# Designing a nanobody against a DUF6883 domain-containing protein from Betaproteobacteria

Target sequence: MAAEMLPGVECAQVERRKVLDYLLATAHPDGGPKARFFLARGARADAWETFANILIEHARRNPVVGVRDDPQGRARLFQIDCRVPMPDDSAPCIRTVWELRKGAACPRLVTAYPAV

Starting nanobody, numbered sequentially along the chain: EVQLVESGGGLVQTGDSLRLSCAASGSTSDIFEMAWFRQAPGKQRELVARVRFDDDTEYADFAKVRFTISRDTAKQTVYLQMSSLRPEDTAVYYCAVGNVPRDYWGQGTQVTVSS

Predicted complex (target, then binder):
């Protein structure tokens, strides 16, 4: 089967608050473990755009492995696994999840975390 | 496998409040959102409110002022506080939780609002 890639990846969006207030926020109840993982691999909150670009690069290099449709047809979610280079020269297996809303050209990051 | 237990529905009068609860159990480590949907007879199931674990929330237009979604991370429980209820809010309310491969749905709880 041909690999399916994230539609619209060339304009994929990662919100600043997603990085600073969640994915790299060690005190966040749900995000803290994710933050510890990414920070240990060289992600930096004061370089949040570099981290955002790493997540976009993850979506550029790796195939879609899961899709879920909104019941009302308002959006589609895409799961992407696995490896991405990190600043500490590691290449961990992570999962990124992206949402493409009906009528939008560009997907938006929902979450990212280490894949088992 | 995720199991969902909904509670808090019932018969109320116009203007009343209700709080719906939904507890998720089982294999919940990959879940990143919880939501409430509703379905009135003869209508499509529609989103009421959704919360993602980064606190991103979305409300349907009819719910933005009158309803509040919240959750308790320690209990893996999502709540829907419904205020100023109207007869058109009468529906079965469904809890949903998600990761990308699957949505998990509760069996639904009936909310009936009398005039």
């Amino acid at each position: 089967m041909a690999a399916e890639m994230l539609p619209g990846v060339e304009c994929a969006q990662v919100e600043r608050r997603k990085v600073l207030d969640y994915l790299l926020a060690t005190a966040h109840p749900d995000g803290g473990p994710k933050a510890r993982f990414f920070l240990a691999r060289g992600a930096r909150a004061d370089a949040w755009e570099t981290f955002a670009n790493i997540l976009i690069e993850h979506a550029r290099r790796n195939p879609v492995v899961g899709v879920r449709d909104d019941p009302q047809g308002r959006a589609r979610l895409f799961q992407i696994d696995c490896r991405v280079p990190m600043p500490d020269d590691s290449a961990p297996c992570i999962r990124t999840v992206w949402e493409l809303r009906k009528g939008a050209a560009c997907p938006r990051l929902v979450t990212a975390y280490p894949a088992v | 496998e995720v199991q969902l237990v909904e509670s808090g529905g019932g018969l109320v009068q116009t203007g009343d409040s209700l709080r719906l609860s939904c507890a998720a159990s089982g294999s919940t480590s990959d879940i990143f959102e919880m939501a409430w949907f509703r379905q009135a007879p003869g209508k499509q199931r529609e989103l009421v409110a959704r919360v993602r674990f980064d606190d991103d929330t979305e409300y349907a237009d009819f719910a933005k002022v009158r309803f509040t979604i919240s959750r308790d991370t320690a209990k893996q429980t999502v709540y829907l506080q419904m205020s100023s209820l109207r007869p058109e809010d009468t529906a079965v309310y469904y809890c949903a939780v998600g990761n990308v491969p699957r949505d998990y749905w509760g069996q639904g709880t009936q909310v009936t609002v009398s005039s």

All structures and changes in binding described here were computed, not measured.

## 1. Tryptophan at position 52

With tryptophan in place of Arg52 in CDR2, the nanobody was predicted to bind far worse than the starting design, which remained the baseline. Arginine had formed a salt bridge with target Glu99 and rested against target Val110. The variant could not be placed reliably, perhaps because the bulky, neutral ring could not replace that charge pairing.

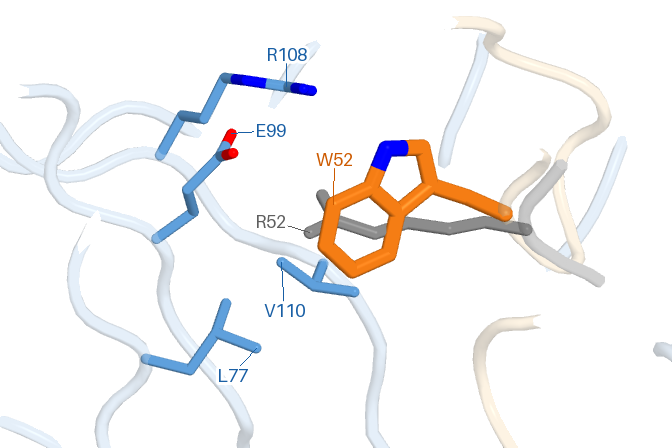
Tryptophan (orange) in place of Arg52 (gray), with target Leu77, Glu99, Arg108 and Val110 (blue). In every panel, a dashed line is a polar contact in that particular model; the text counts only contacts that most of the models share.

## 2. Lysine at position 54

Lysine in place of Asp54, also in CDR2, was predicted to be severely damaging and was discarded. Aspartate had made salt bridges with target Arg17 and Lys18, a backbone hydrogen bond to Arg17, and packing contacts with target Lys18 and Tyr22. Reversing the charge probably turned attraction into repulsion, and no dependable complex emerged.

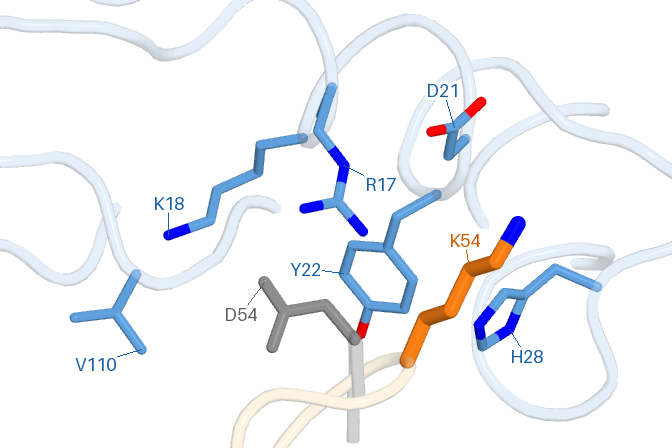
Lysine in place of Asp54, with target Arg17, Lys18, Asp21 and Tyr22.

## 3. Methionine at position 32 and glutamine at 100

A variant with methionine in place of Phe32 in CDR1 and glutamine in place of Val100 in CDR3 was predicted to bind much worse, so neither mutation was kept. Phenylalanine had covered target Leu77, Val97, Val110 and Thr111, while valine lay against target Gly66, Val67, Phe78, Gln79 and Val97. The variant's orientation was uncertain. Either mutation could have disrupted this largely nonpolar packing.

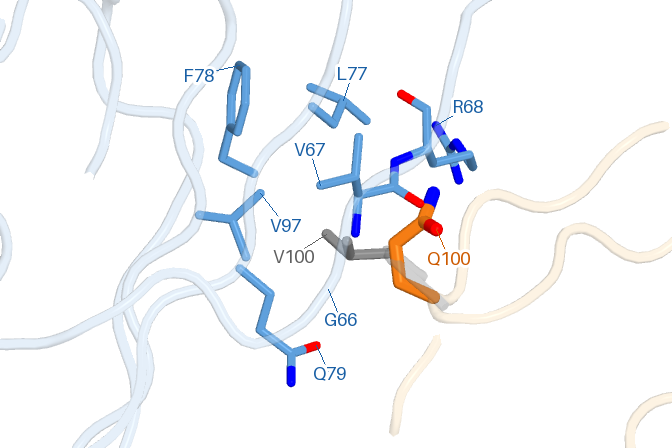
Glutamine in place of Val100, overlaid on the baseline pose, with target Gly66, Val67, Phe78, Gln79 and Val97.

## 4. Threonine at position 54

Threonine in place of Asp54 was predicted to be highly damaging, and the baseline stood. No reliable binding arrangement was found. Threonine is polar but neutral, so simply losing the salt bridges to target Arg17 and Lys18 appeared costly, even without charge reversal.

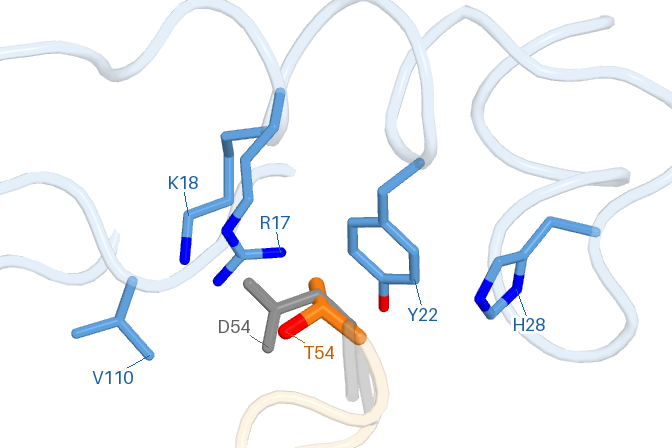
Threonine in place of Asp54, overlaid on the baseline pose, with target Arg17, Lys18 and Tyr22.

## 5. Lysine at position 52

The nanobody with lysine in place of Arg52 was predicted to bind far worse and was set aside. Although the positive charge survived, the model gave no trustworthy placement. Arginine's longer reach and flat guanidinium group may have been needed to engage target Glu99 and Val110 together.

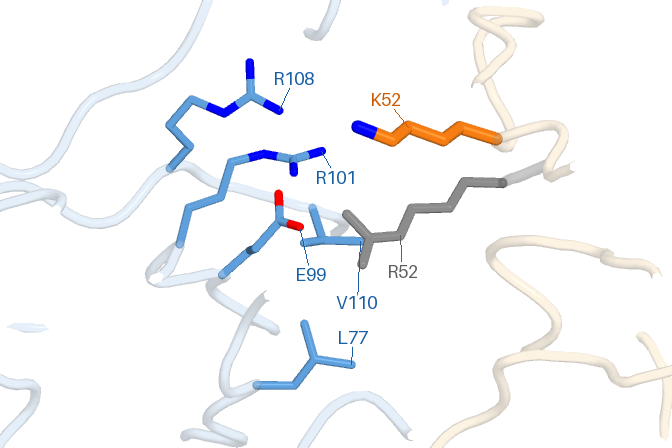
Lysine in place of Arg52, with target Glu99, Arg101, Arg108 and Val110.

## 6. Arginine at position 32

Arginine in place of Phe32 was predicted to be very damaging, so phenylalanine stayed. The mutation put a charge where an aromatic ring had met target Leu77, Val97 and Val110. The cost of burying that charge could explain why the variant had no well-defined position on the target.

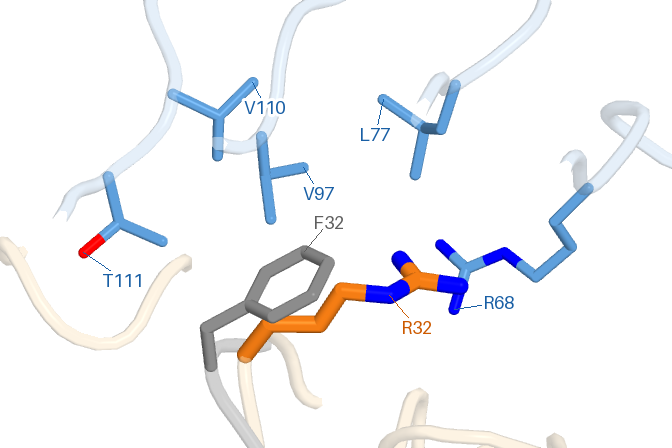
Arginine in place of Phe32, overlaid on the baseline pose, with target Leu77, Val97, Val110 and Thr111.

## 7. Asparagine at position 100

With asparagine in place of Val100, the variant was predicted to bind much worse and was dropped. Valine's broad packing gave way to a glancing contact with target Arg68, suggesting that a polar amide suited this surface poorly. Elsewhere, binder Leu47 lost its backbone hydrogen bond to target Gln72. Gains such as a salt bridge from binder Arg50 to target Glu99 did not compensate.

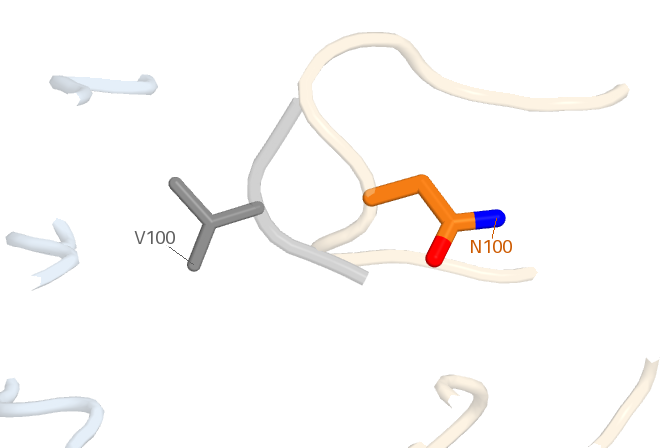
Asparagine in place of Val100, with the baseline binder overlaid on the variant's pose.

## 8. Glycine at position 54

Glycine in place of Asp54 was predicted to be damaging and was not retained. Without a side chain, it lost the salt bridges to target Arg17 and Lys18 and only grazed target Tyr22 and His28. Binder Phe53 gained packing against Tyr22, but binder Val100 lost its packing on target Phe78 and Val97. The contacts did not explain why glycine cost less than threonine.

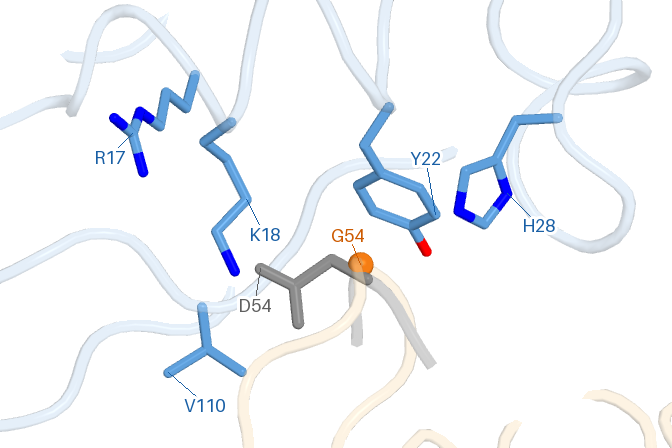
Glycine in place of Asp54, with target Arg17, Lys18, Tyr22 and His28.

## 9. Arginine at position 101 and threonine at 103

Carrying arginine in place of Pro101 and threonine in place of Asp103, both in CDR3, this variant was predicted to bind better and became the baseline. Threonine replaced aspartate's salt bridge to target Arg68 with a hydrogen bond and settled against target Pro71. Binder Phe37 also gained packing with target Gln72.

Proline had scarcely reached target Gln79, whereas arginine brought a like charge near target Arg95, which lost its salt bridge to binder Asp30. The added packing may have outweighed these drawbacks, but neither mutation could be credited alone.

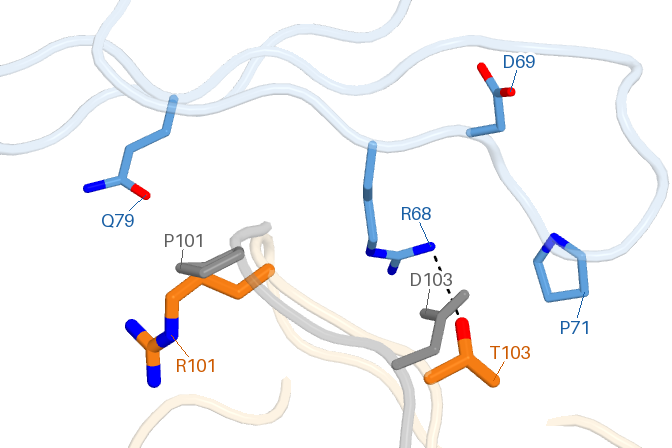
Arginine in place of Pro101 and threonine in place of Asp103, with target Arg68, Asp69, Pro71 and Gln79.

## 10. Glutamine at position 58

Glutamine in place of Glu58 in CDR2 was predicted to be tolerated, with about the same binding, and the baseline kept glutamate. A salt bridge to target Arg101 gave way to marginal contact with target Gln72. That bridge apparently contributed little, as can happen when water competes for both charges.

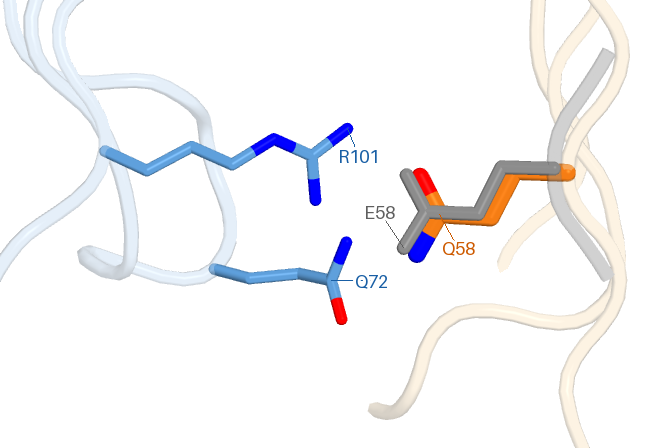
Glutamine in place of Glu58, with target Gln72 and Arg101.

## 11. Glutamate at position 99

In CDR3, glutamate in place of Asn99 was predicted to be advantageous and joined the baseline. The backbone hydrogen bond to target Arg68 persisted, and the gains appeared elsewhere. Binder Asp30 recovered its salt bridge with target Arg95 and added a hydrogen bond to target Tyr113, while binder Arg101 formed one to target Gln79. The negative charge may have helped indirectly, settling the loops against an arginine-rich surface.

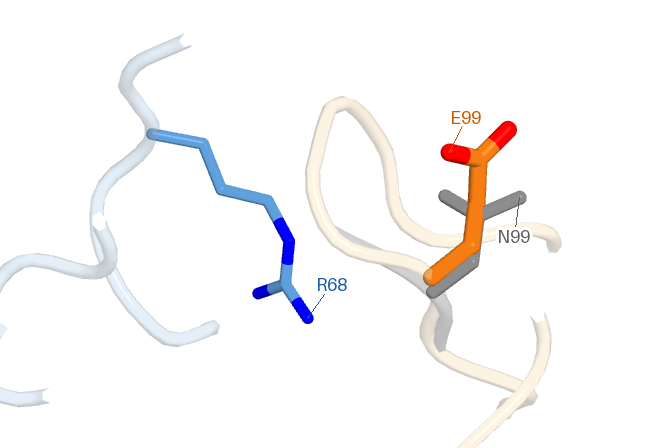
Glutamate in place of Asn99, with target Arg68.

## 12. Proline at position 100

Proline in place of Val100 gave a variant that was predicted to bind better, making it the new baseline. Like valine, proline made a backbone hydrogen bond to target Arg68 and packed against target Gln79 and Val97. Neighboring binder Arg101 gained contact with target Gly66. The ring plausibly preserved the nonpolar fit while stiffening CDR3 in a suitable shape.

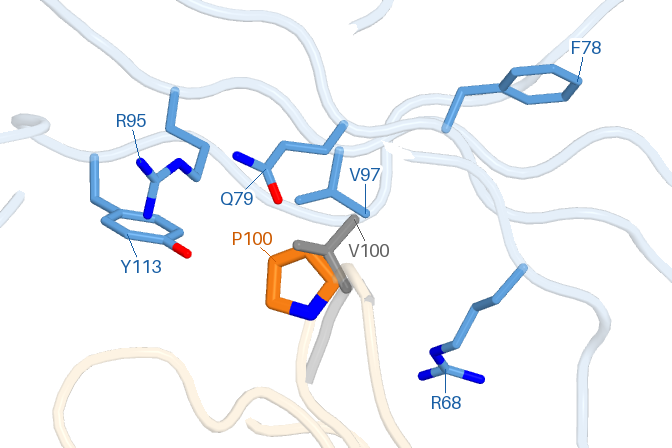
Proline in place of Val100, with target Arg68, Phe78, Gln79 and Val97.

## 13. Phenylalanine at position 52

Phenylalanine in place of Arg52 was predicted to be severely damaging and was rejected. The ring made no consistent target contact, forfeiting both the salt bridge to target Glu99 and the packing on target Val110. Hydrogen bonds from binder Asp54 to target Arg17 and from binder Thr73 to target Asp30 also disappeared, suggesting that arginine helped position the surrounding interface.

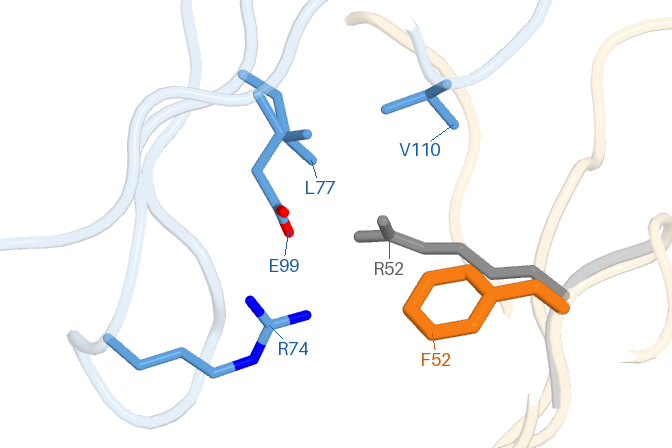
Phenylalanine in place of Arg52, with target Arg74, Leu77, Glu99 and Val110.

## 14. Serine at position 54 and phenylalanine at 102

With serine in place of Asp54 and phenylalanine in place of Arg102 in CDR3, the nanobody was predicted to bind far worse, leaving the baseline unchanged. No convincing complex was obtained. Arginine had only brushed target Arg68, so losing aspartate's salt bridges to target Arg17 and Lys18 was the likelier cause, although phenylalanine was never tested alone.

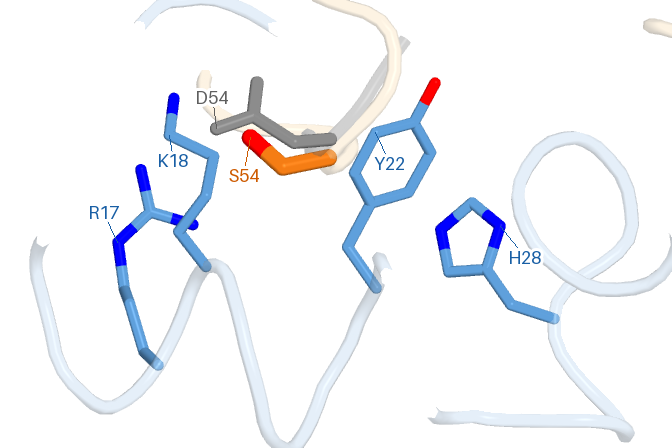
Serine in place of Asp54, overlaid on the baseline pose, with target Arg17, Lys18, Tyr22 and His28.

## 15. Aspartate at position 100 and tyrosine at 101

Together, aspartate in place of Pro100 and tyrosine in place of binder Arg101 were predicted to be highly damaging, and both were discarded. The binding geometry became uncertain. Aspartate introduced a charge where proline had met target Val97, while tyrosine replaced a residue hydrogen bonded to target Gln79 and the backbone of target Val65. Either change could have been responsible.

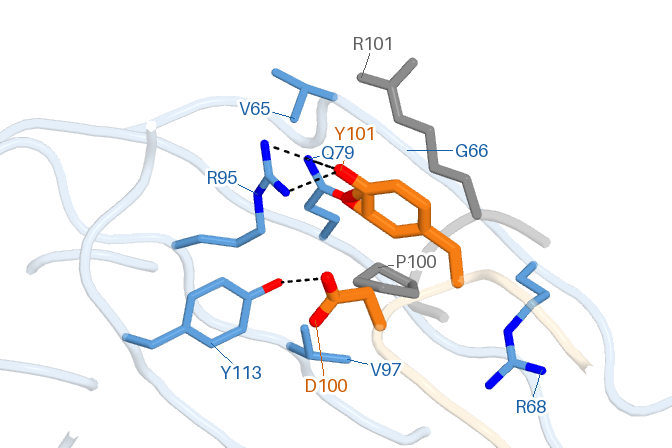
Aspartate in place of Pro100 and tyrosine in place of binder Arg101, with target Val65, Gly66, Gln79 and Val97.

## 16. Arginine at position 99 and histidine at 101

The nanobody with arginine in place of its Glu99 and histidine in place of its Arg101 was predicted to bind much worse and was not kept. Position 99 retained its backbone hydrogen bond to target Arg68, but histidine lost the contacts with target Val65 and Gly66 and only skimmed target Arg68 and Gln79. In CDR1, Asp30 and Glu33 lost their respective salt bridges to target Arg95 and Arg68, and Phe32 lost its packing on target Val97. Charge reversal and histidine's shorter reach may both have contributed.

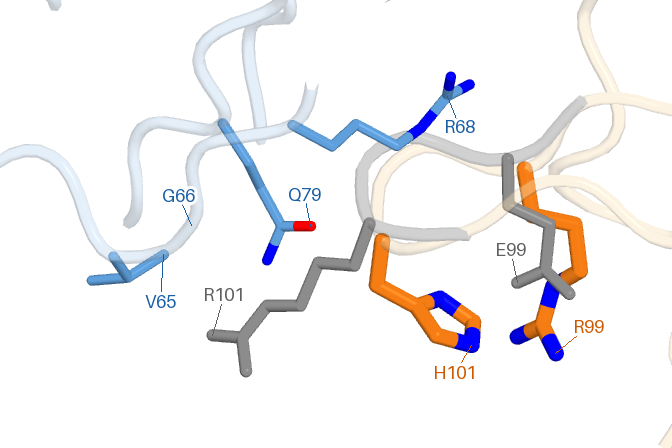
Arginine in place of binder Glu99 and histidine in place of binder Arg101, with target Val65, Gly66, Arg68 and Gln79.

## The final design and the target's preferences

Variant 12 was the best design and was predicted to bind far better than the start, with a confidently modelled interface. Its mutations all lay in CDR3: Glu99, Pro100, Arg101 and Thr103.

Final sequence: EVQLVESGGGLVQTGDSLRLSCAASGSTSDIFEMAWFRQAPGKQRELVARVRFDDDTEYADFAKVRFTISRDTAKQTVYLQMSSLRPEDTAVYYCAVGEPRRTYWGQGTQVTVSS

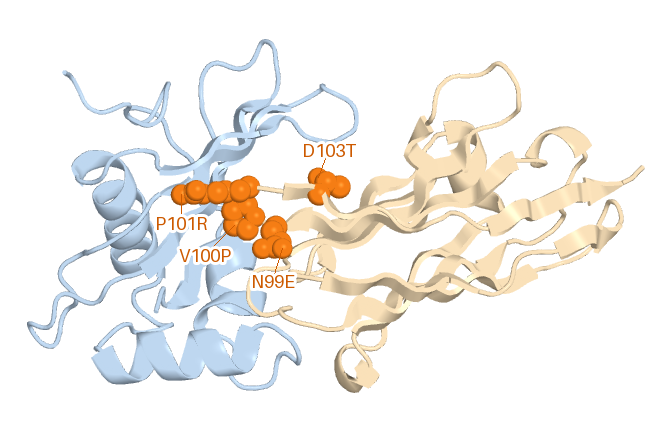
The final complex, with the target pale blue, the binder pale orange and the side chains that differ from the start as orange spheres.

The predictions favored keeping three binder anchors: aromatic Phe32 on the target's nonpolar patch around Leu77, Val97 and Val110, Arg52 paired with target Glu99, and negatively charged Asp54 beside target Arg17 and Lys18. The charge at binder position 58 appeared dispensable.

In CDR3, they favored glutamate at 99 and a compact nonpolar residue at 100, with proline ahead of valine. Arg101 and Thr103 were favored as a pair, ultimately hydrogen bonding to the target's strands at Val65, Gln79 and Arg68.

The predictions argued against a buried charge at 32, lysine or aromatic rings at 52, neutral or positive residues at 54, and polar or charged side chains at 100.